Q: What surface does this 81-residue minibinder cover on its target, a DUF4351 domain-containing protein from Pseudomonadota?

The target sequence is: MQGRIEGEQRGIIKGEAYALQRLLQKRFGPLSEDLLARLQTARVDELELWLDRALDADTLAGVFAQ

The starting binder is: SNYAEFYEIAKGVIRIAARIAQEEDDEEDAEERKKRARKLLEKFIDFAKEEPPDDVSELLEDLESDGGNLSEVKDVIKERL

Co-folded model of the target and the binder:
């Protein structure tokens, strides 16, 4: 049961990451392969933070800044 | 019209907000999670008002058919879009 639940959650997270990817591409244009990989391996806390920034940041670097 | 692109983005934002609002976390109470989710949705709505989709009613219906328990989130969307 644990493995199946984790697999389902990973699929949901990948859908969320894809939506964030589309938002970033809409605002800032094509993303580098490095950023695409980071999105596809993102944790849920990263997705929340980056989405929040993506909605009002002036630059792509601002979205991913530490 | 860029309805399809907006729809996919909106669907993802709503799902993230719903997950945040319903996530169980011993260190953050439920009201704080709901406030974070609502703030995120409101930011998205403000962003979307600059490029609103042509058919907001259809968007809301499509999102409701895809969603789970999103009652609080749906209320914010219906009030703002």

A: It covers a largely helical face, where the target's L23, L51 and L55 lie between basic R22, K26 and R27 and acidic E16, E48, D52 and D56. The binder's first two helices rest against it. All structures and binding outcomes here are computational predictions, and none has been measured.

Q: True or false: I9H with G12Y, both in the binder's helix 1, strengthens binding.

A: False; predicted binding gets far weaker. I9 rests against the target's R22 and L23, while G12 just grazes its A19. The variant has no reliable placement. A polar histidine may suit that spot poorly, or tyrosine may not fit where glycine does, but this step cannot separate them.

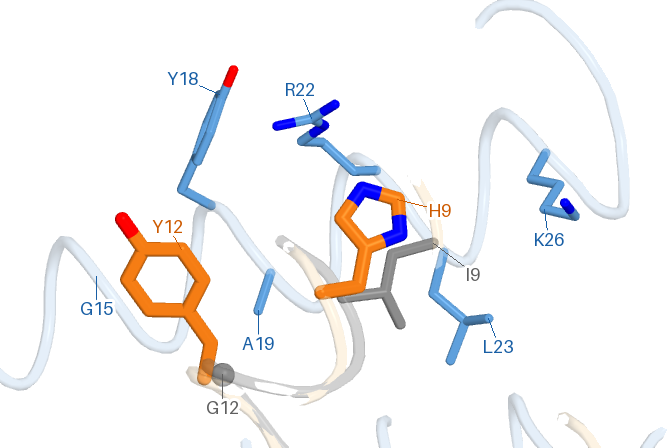
I9H and G12Y near target A19, R22 and L23, with old side chains gray, new ones orange and target residues blue. Dashes in these pictures mark polar contacts in a single prediction; only those that persist from model to model count as bonds in the text.

Q: What is the expected affinity change for E23V with R36N?

A: A predicted decrease. R36, in helix 2, forms a salt bridge with target E48 that the shorter, neutral asparagine loses, although binder R33 picks one up. The binder's loop residue E23 only brushes target V44, and valine makes no lasting contact. Binder R19 also leaves V44. Either change could be responsible.

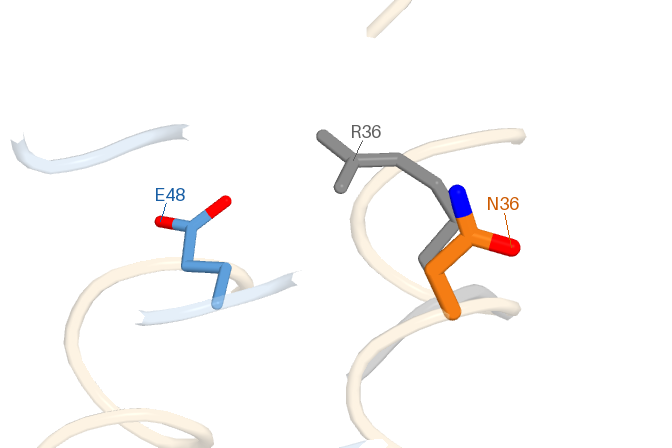
R36N beside target E48.

Q: Does F6W strengthen or weaken the complex?

A: It strengthens the modelled complex, and this variant becomes the incumbent, the design that further changes build on. F6, in helix 1, has no stable contact, whereas tryptophan reaches the target's L23 and K26. Its larger ring plausibly covers more of the leucine and the lysine's hydrocarbon stem. Binder N2, E5 and I9 also gain contact with K26.

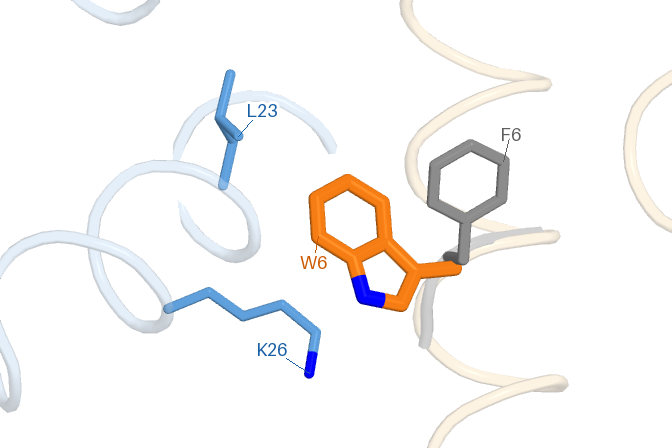
F6W with target L23 and K26.

Q: What would you expect I16R with A30E to do to binding, if anything?

A: Probably weaken it greatly. I16, in helix 1, lies against the target's E16 and L51. Arginine keeps L51 and pairs with target E48 and D52, but binder N2, W6 and E8 lose their respective contacts with target K26, L23 and R22. Position 30, in helix 2, has no steady partner either way.

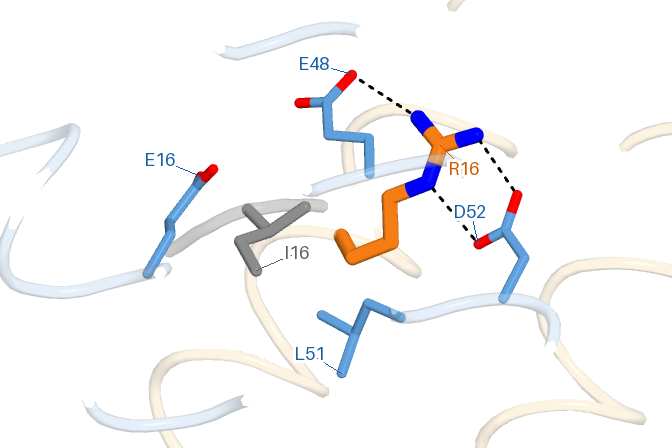
I16R among target E16, E48, L51 and D52.

Q: Weaker or stronger: the binder with I16R alone?

A: Far weaker in the prediction, so the loss does not require A30E. Arginine touches target L51 and bridges to D52, but the binder shifts, and the same helix 1 contacts disappear. A long, charged side chain seems to disturb the fit more than its salt bridge repays.

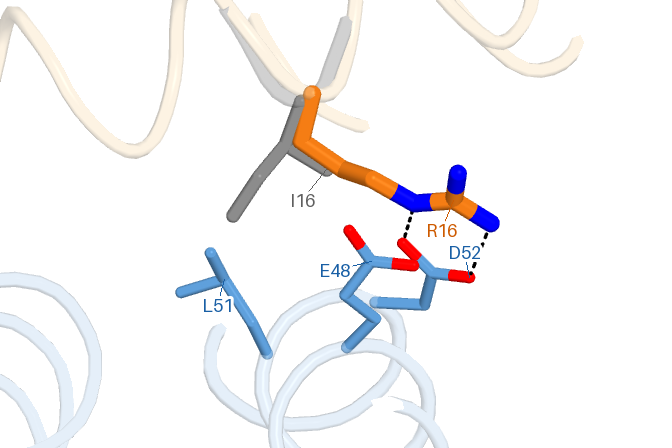
I16R near target E48, L51 and D52, with the old binder laid onto the new pose.

Q: With E5D, does the binder become less sticky?

A: No, it is predicted to be about equally sticky. E5, in helix 1, leans on the target's R22 and K26 and forms a salt bridge with R22. Aspartate bridges to both, though packing against R22 is lost here and at binder E8. Keeping the negative charge may be enough. The incumbent retains E5.

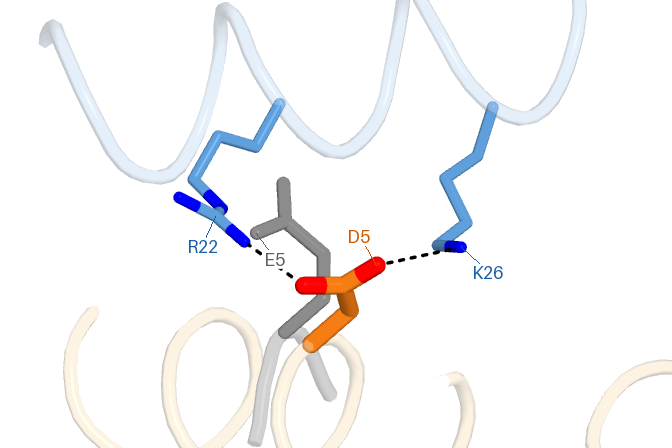
E5D with target R22 and K26.

Q: True or false: E5D with E79G strengthens binding.

A: False; computed binding is essentially unchanged. D5 again pairs with target R22 and K26, while position 79, in helix 4, engages the target with neither residue. Neither change is kept.

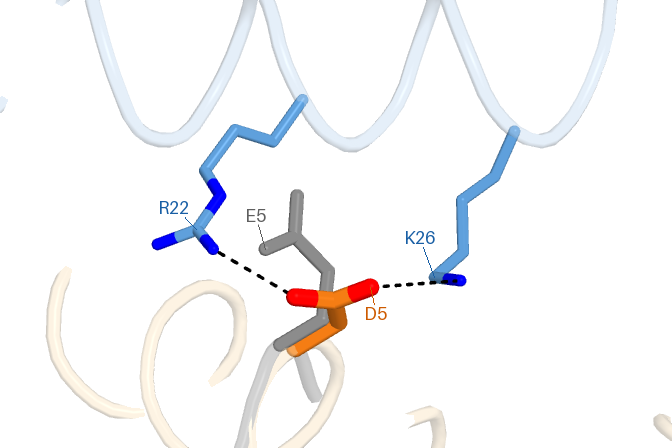
E5D from the paired changes, beside target R22 and K26.

Q: What affinity change is expected from I16R with F47I?

A: A large predicted decrease. R16 again bridges to target E48 and D52 as contacts early in helix 1 fall away. F47, in helix 2, spans the target's L23, R27 and L55, and isoleucine misses L23. I16R alone already does comparable harm.

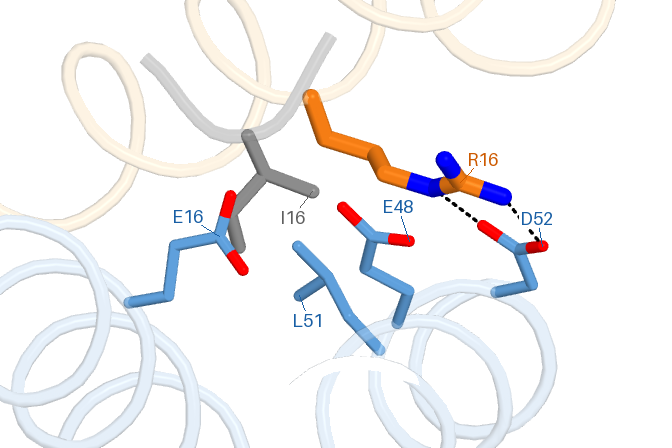
I16R from the variant with F47I, amid target E16, E48, L51 and D52.

Q: Does F47I by itself strengthen or weaken the complex?

A: It weakens the modelled complex. Isoleucine keeps target R27 and L55 but loses L23, and binder K43 loses its hydrogen bond to the backbone of target D52. Being hydrophobic is apparently not enough here without the ring's reach.

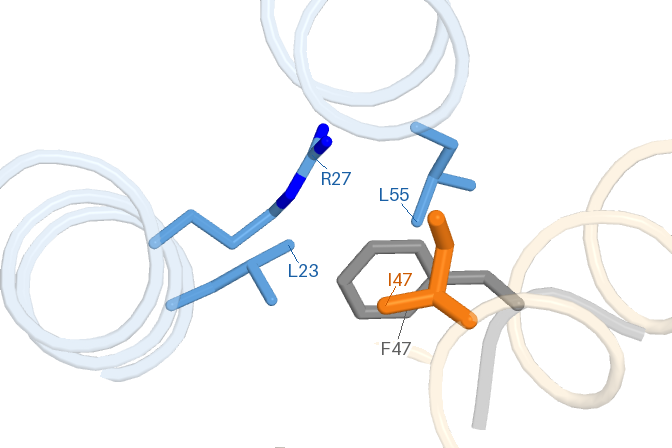
F47I with target L23, R27 and L55.

Q: What would you expect from L40V with F44R?

A: Probably much weaker binding. In helix 2, L40 sits against the target's L51 and D52, and F44 against its L55. The variant cannot be placed with confidence, so its contacts are unknown. Shrinking one hydrophobic side chain and charging another may spoil the cover over those leucines, with each change's share unclear.

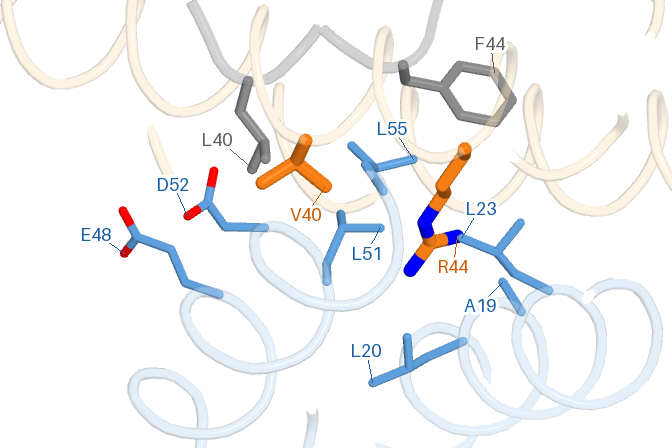
L40V and F44R laid onto the earlier design's pose, near target L23, L51, D52 and L55.

Q: Weaker or stronger: the binder with K43R?

A: Weaker, as modelled. K43, in helix 2, forms salt bridges with target D52 and D56, hydrogen-bonds to the D52 backbone and touches L55. Arginine preserves all that, while trading packing against D56 for D52. The contacts do not explain the decline.

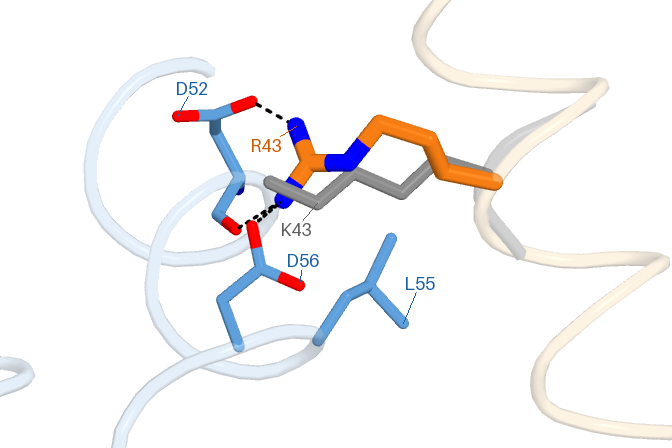
K43R with target D52, L55 and D56.

Q: Does W6Y make the binder less sticky?

A: Yes, less sticky by prediction. Tyrosine keeps target K26 but misses L23, and binder E5 slips off K26. Like the original phenylalanine, a single ring may offer too little surface, and tryptophan stays.

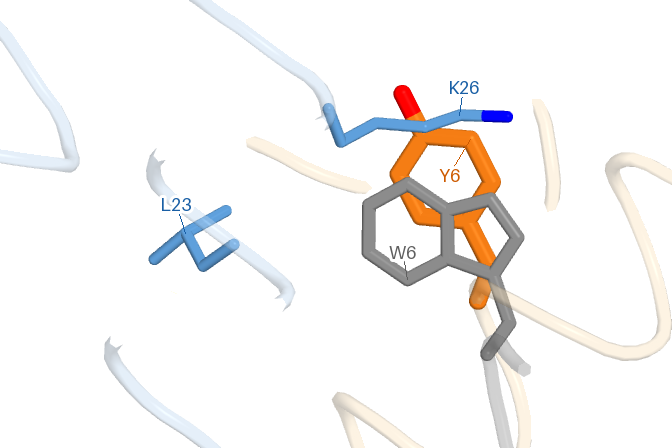
W6Y beside target L23 and K26.

Q: True or false: I16R with F47L strengthens binding.

A: False; predicted binding gets far weaker. R16 keeps target E16 and L51 and adds a salt bridge to E48, but binder V13 loses L51. Leucine at 47, like isoleucine, falls short of target L23. Its own cost is unknown, since I16R accompanies it.

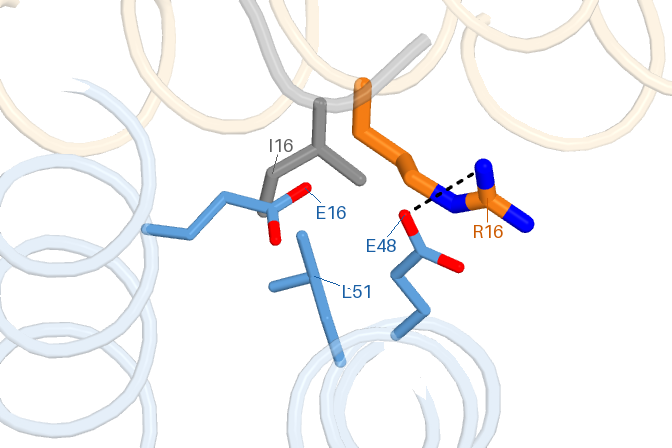
I16R from the variant with F47L, near target E16, E48 and L51.

Q: What is the expected affinity change for E23D with K43E?

A: A large computed decrease, with no dependable pose. Binder E23 hardly meets target V44, whereas K43 pairs with target D52 and D56. Repulsion between glutamate and those aspartates is the likelier cause, though this step does not isolate it.

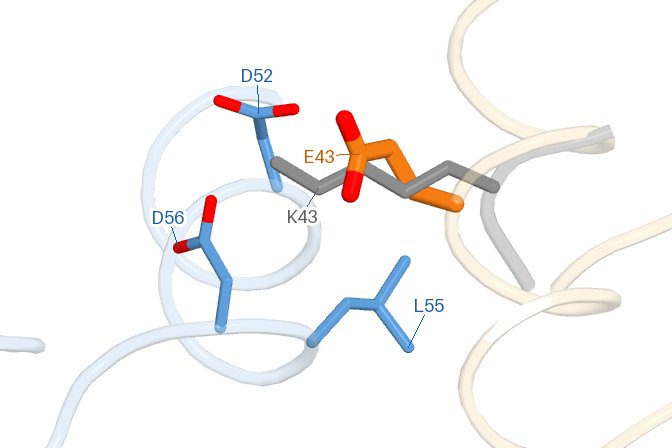
K43E laid onto the earlier design's pose, by target D52, L55 and D56.

Q: Does E8A with K39R strengthen or weaken the complex?

A: It strengthens the predicted complex, and both changes join F6W in the incumbent. In helix 1, E8 lies against target R22, while alanine meets target Y18. Position 39, in helix 2, has no regular contact before or after. Binder R15 now touches target I12, and binder I16 and R19 engage target E48, although W6 loses target L23 and R36 loses its E48 bridge. Helix 1 may settle differently with a small residue at 8, but neither change can take sole credit.

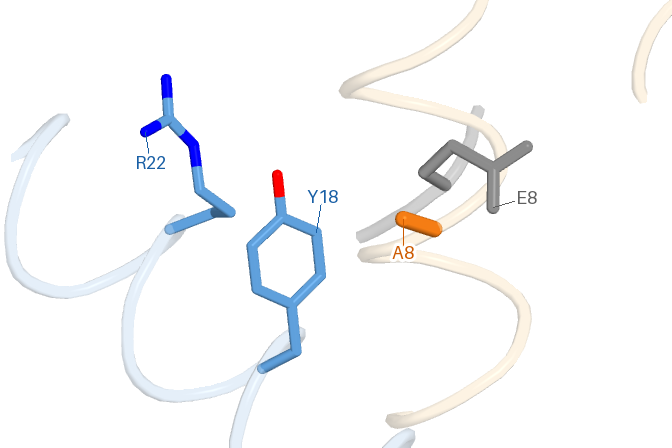
E8A with target Y18 and R22.

Q: What would you expect I20R to do to binding?

A: Probably weaken it greatly. I20, in helix 1, rests on target E48. Arginine instead forms a salt bridge with target D52, while binder E5 and I9 lose packing against target K26, and A8 leaves target Y18. As at position 16, a new charge pair seems to come at the expense of the helix's other end.

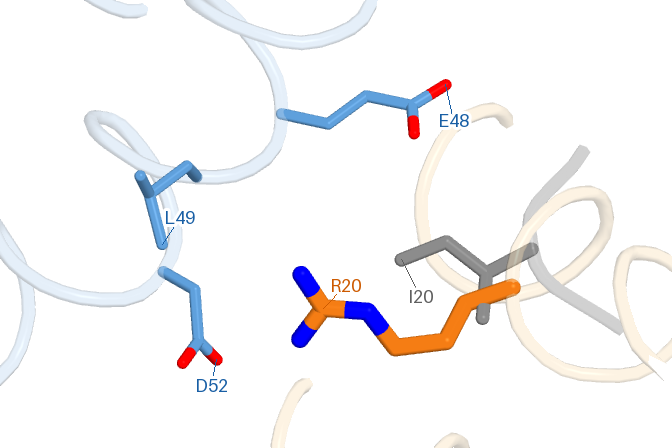
I20R near target E48, L49 and D52.

Q: Which design comes out best?

A: The incumbent with F6W, E8A and K39R, which has a confidently modelled interface and is predicted to bind far better than the start.

Its sequence is: SNYAEWYAIAKGVIRIAARIAQEEDDEEDAEERKKRARRLLEKFIDFAKEEPPDDVSELLEDLESDGGNLSEVKDVIKERL

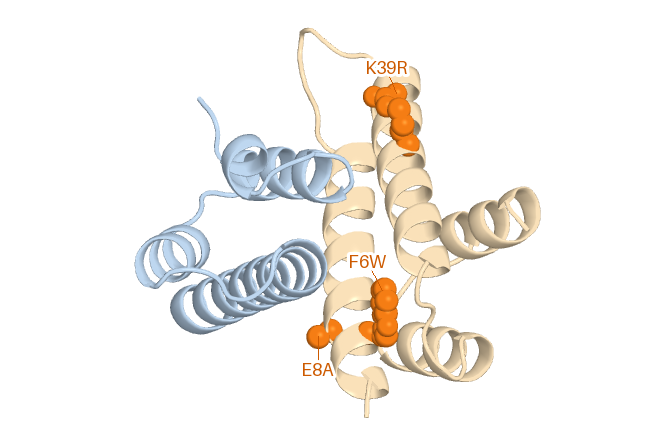
The whole final complex, with the target pale blue, the binder pale orange and the F6W, E8A and K39R side chains as orange spheres.

Q: What does this target want from a binder?

A: The predictions favor a hydrophobic center, with binder I9, V13, I16, L40, F44 and F47 covering the target's L23, L51 and L55. They prefer tryptophan at 6, beside target K26, and phenylalanine over isoleucine at 47. Complementary charges surround that center: either acid at binder position 5 for target R22 and K26, binder R19 for target E16 and E48, and lysine rather than arginine at 43 for target D52 and D56. Alanine at 8 and arginine at 39 are favored as a pair.

They disfavor arginine in place of binder I16 or I20, even though it makes salt bridges. With less certainty, because those changes come in pairs, they also argue against bulk at 12, polar or charged residues at 9 and 44, shorter side chains at 36 and 40, and an acid at 43.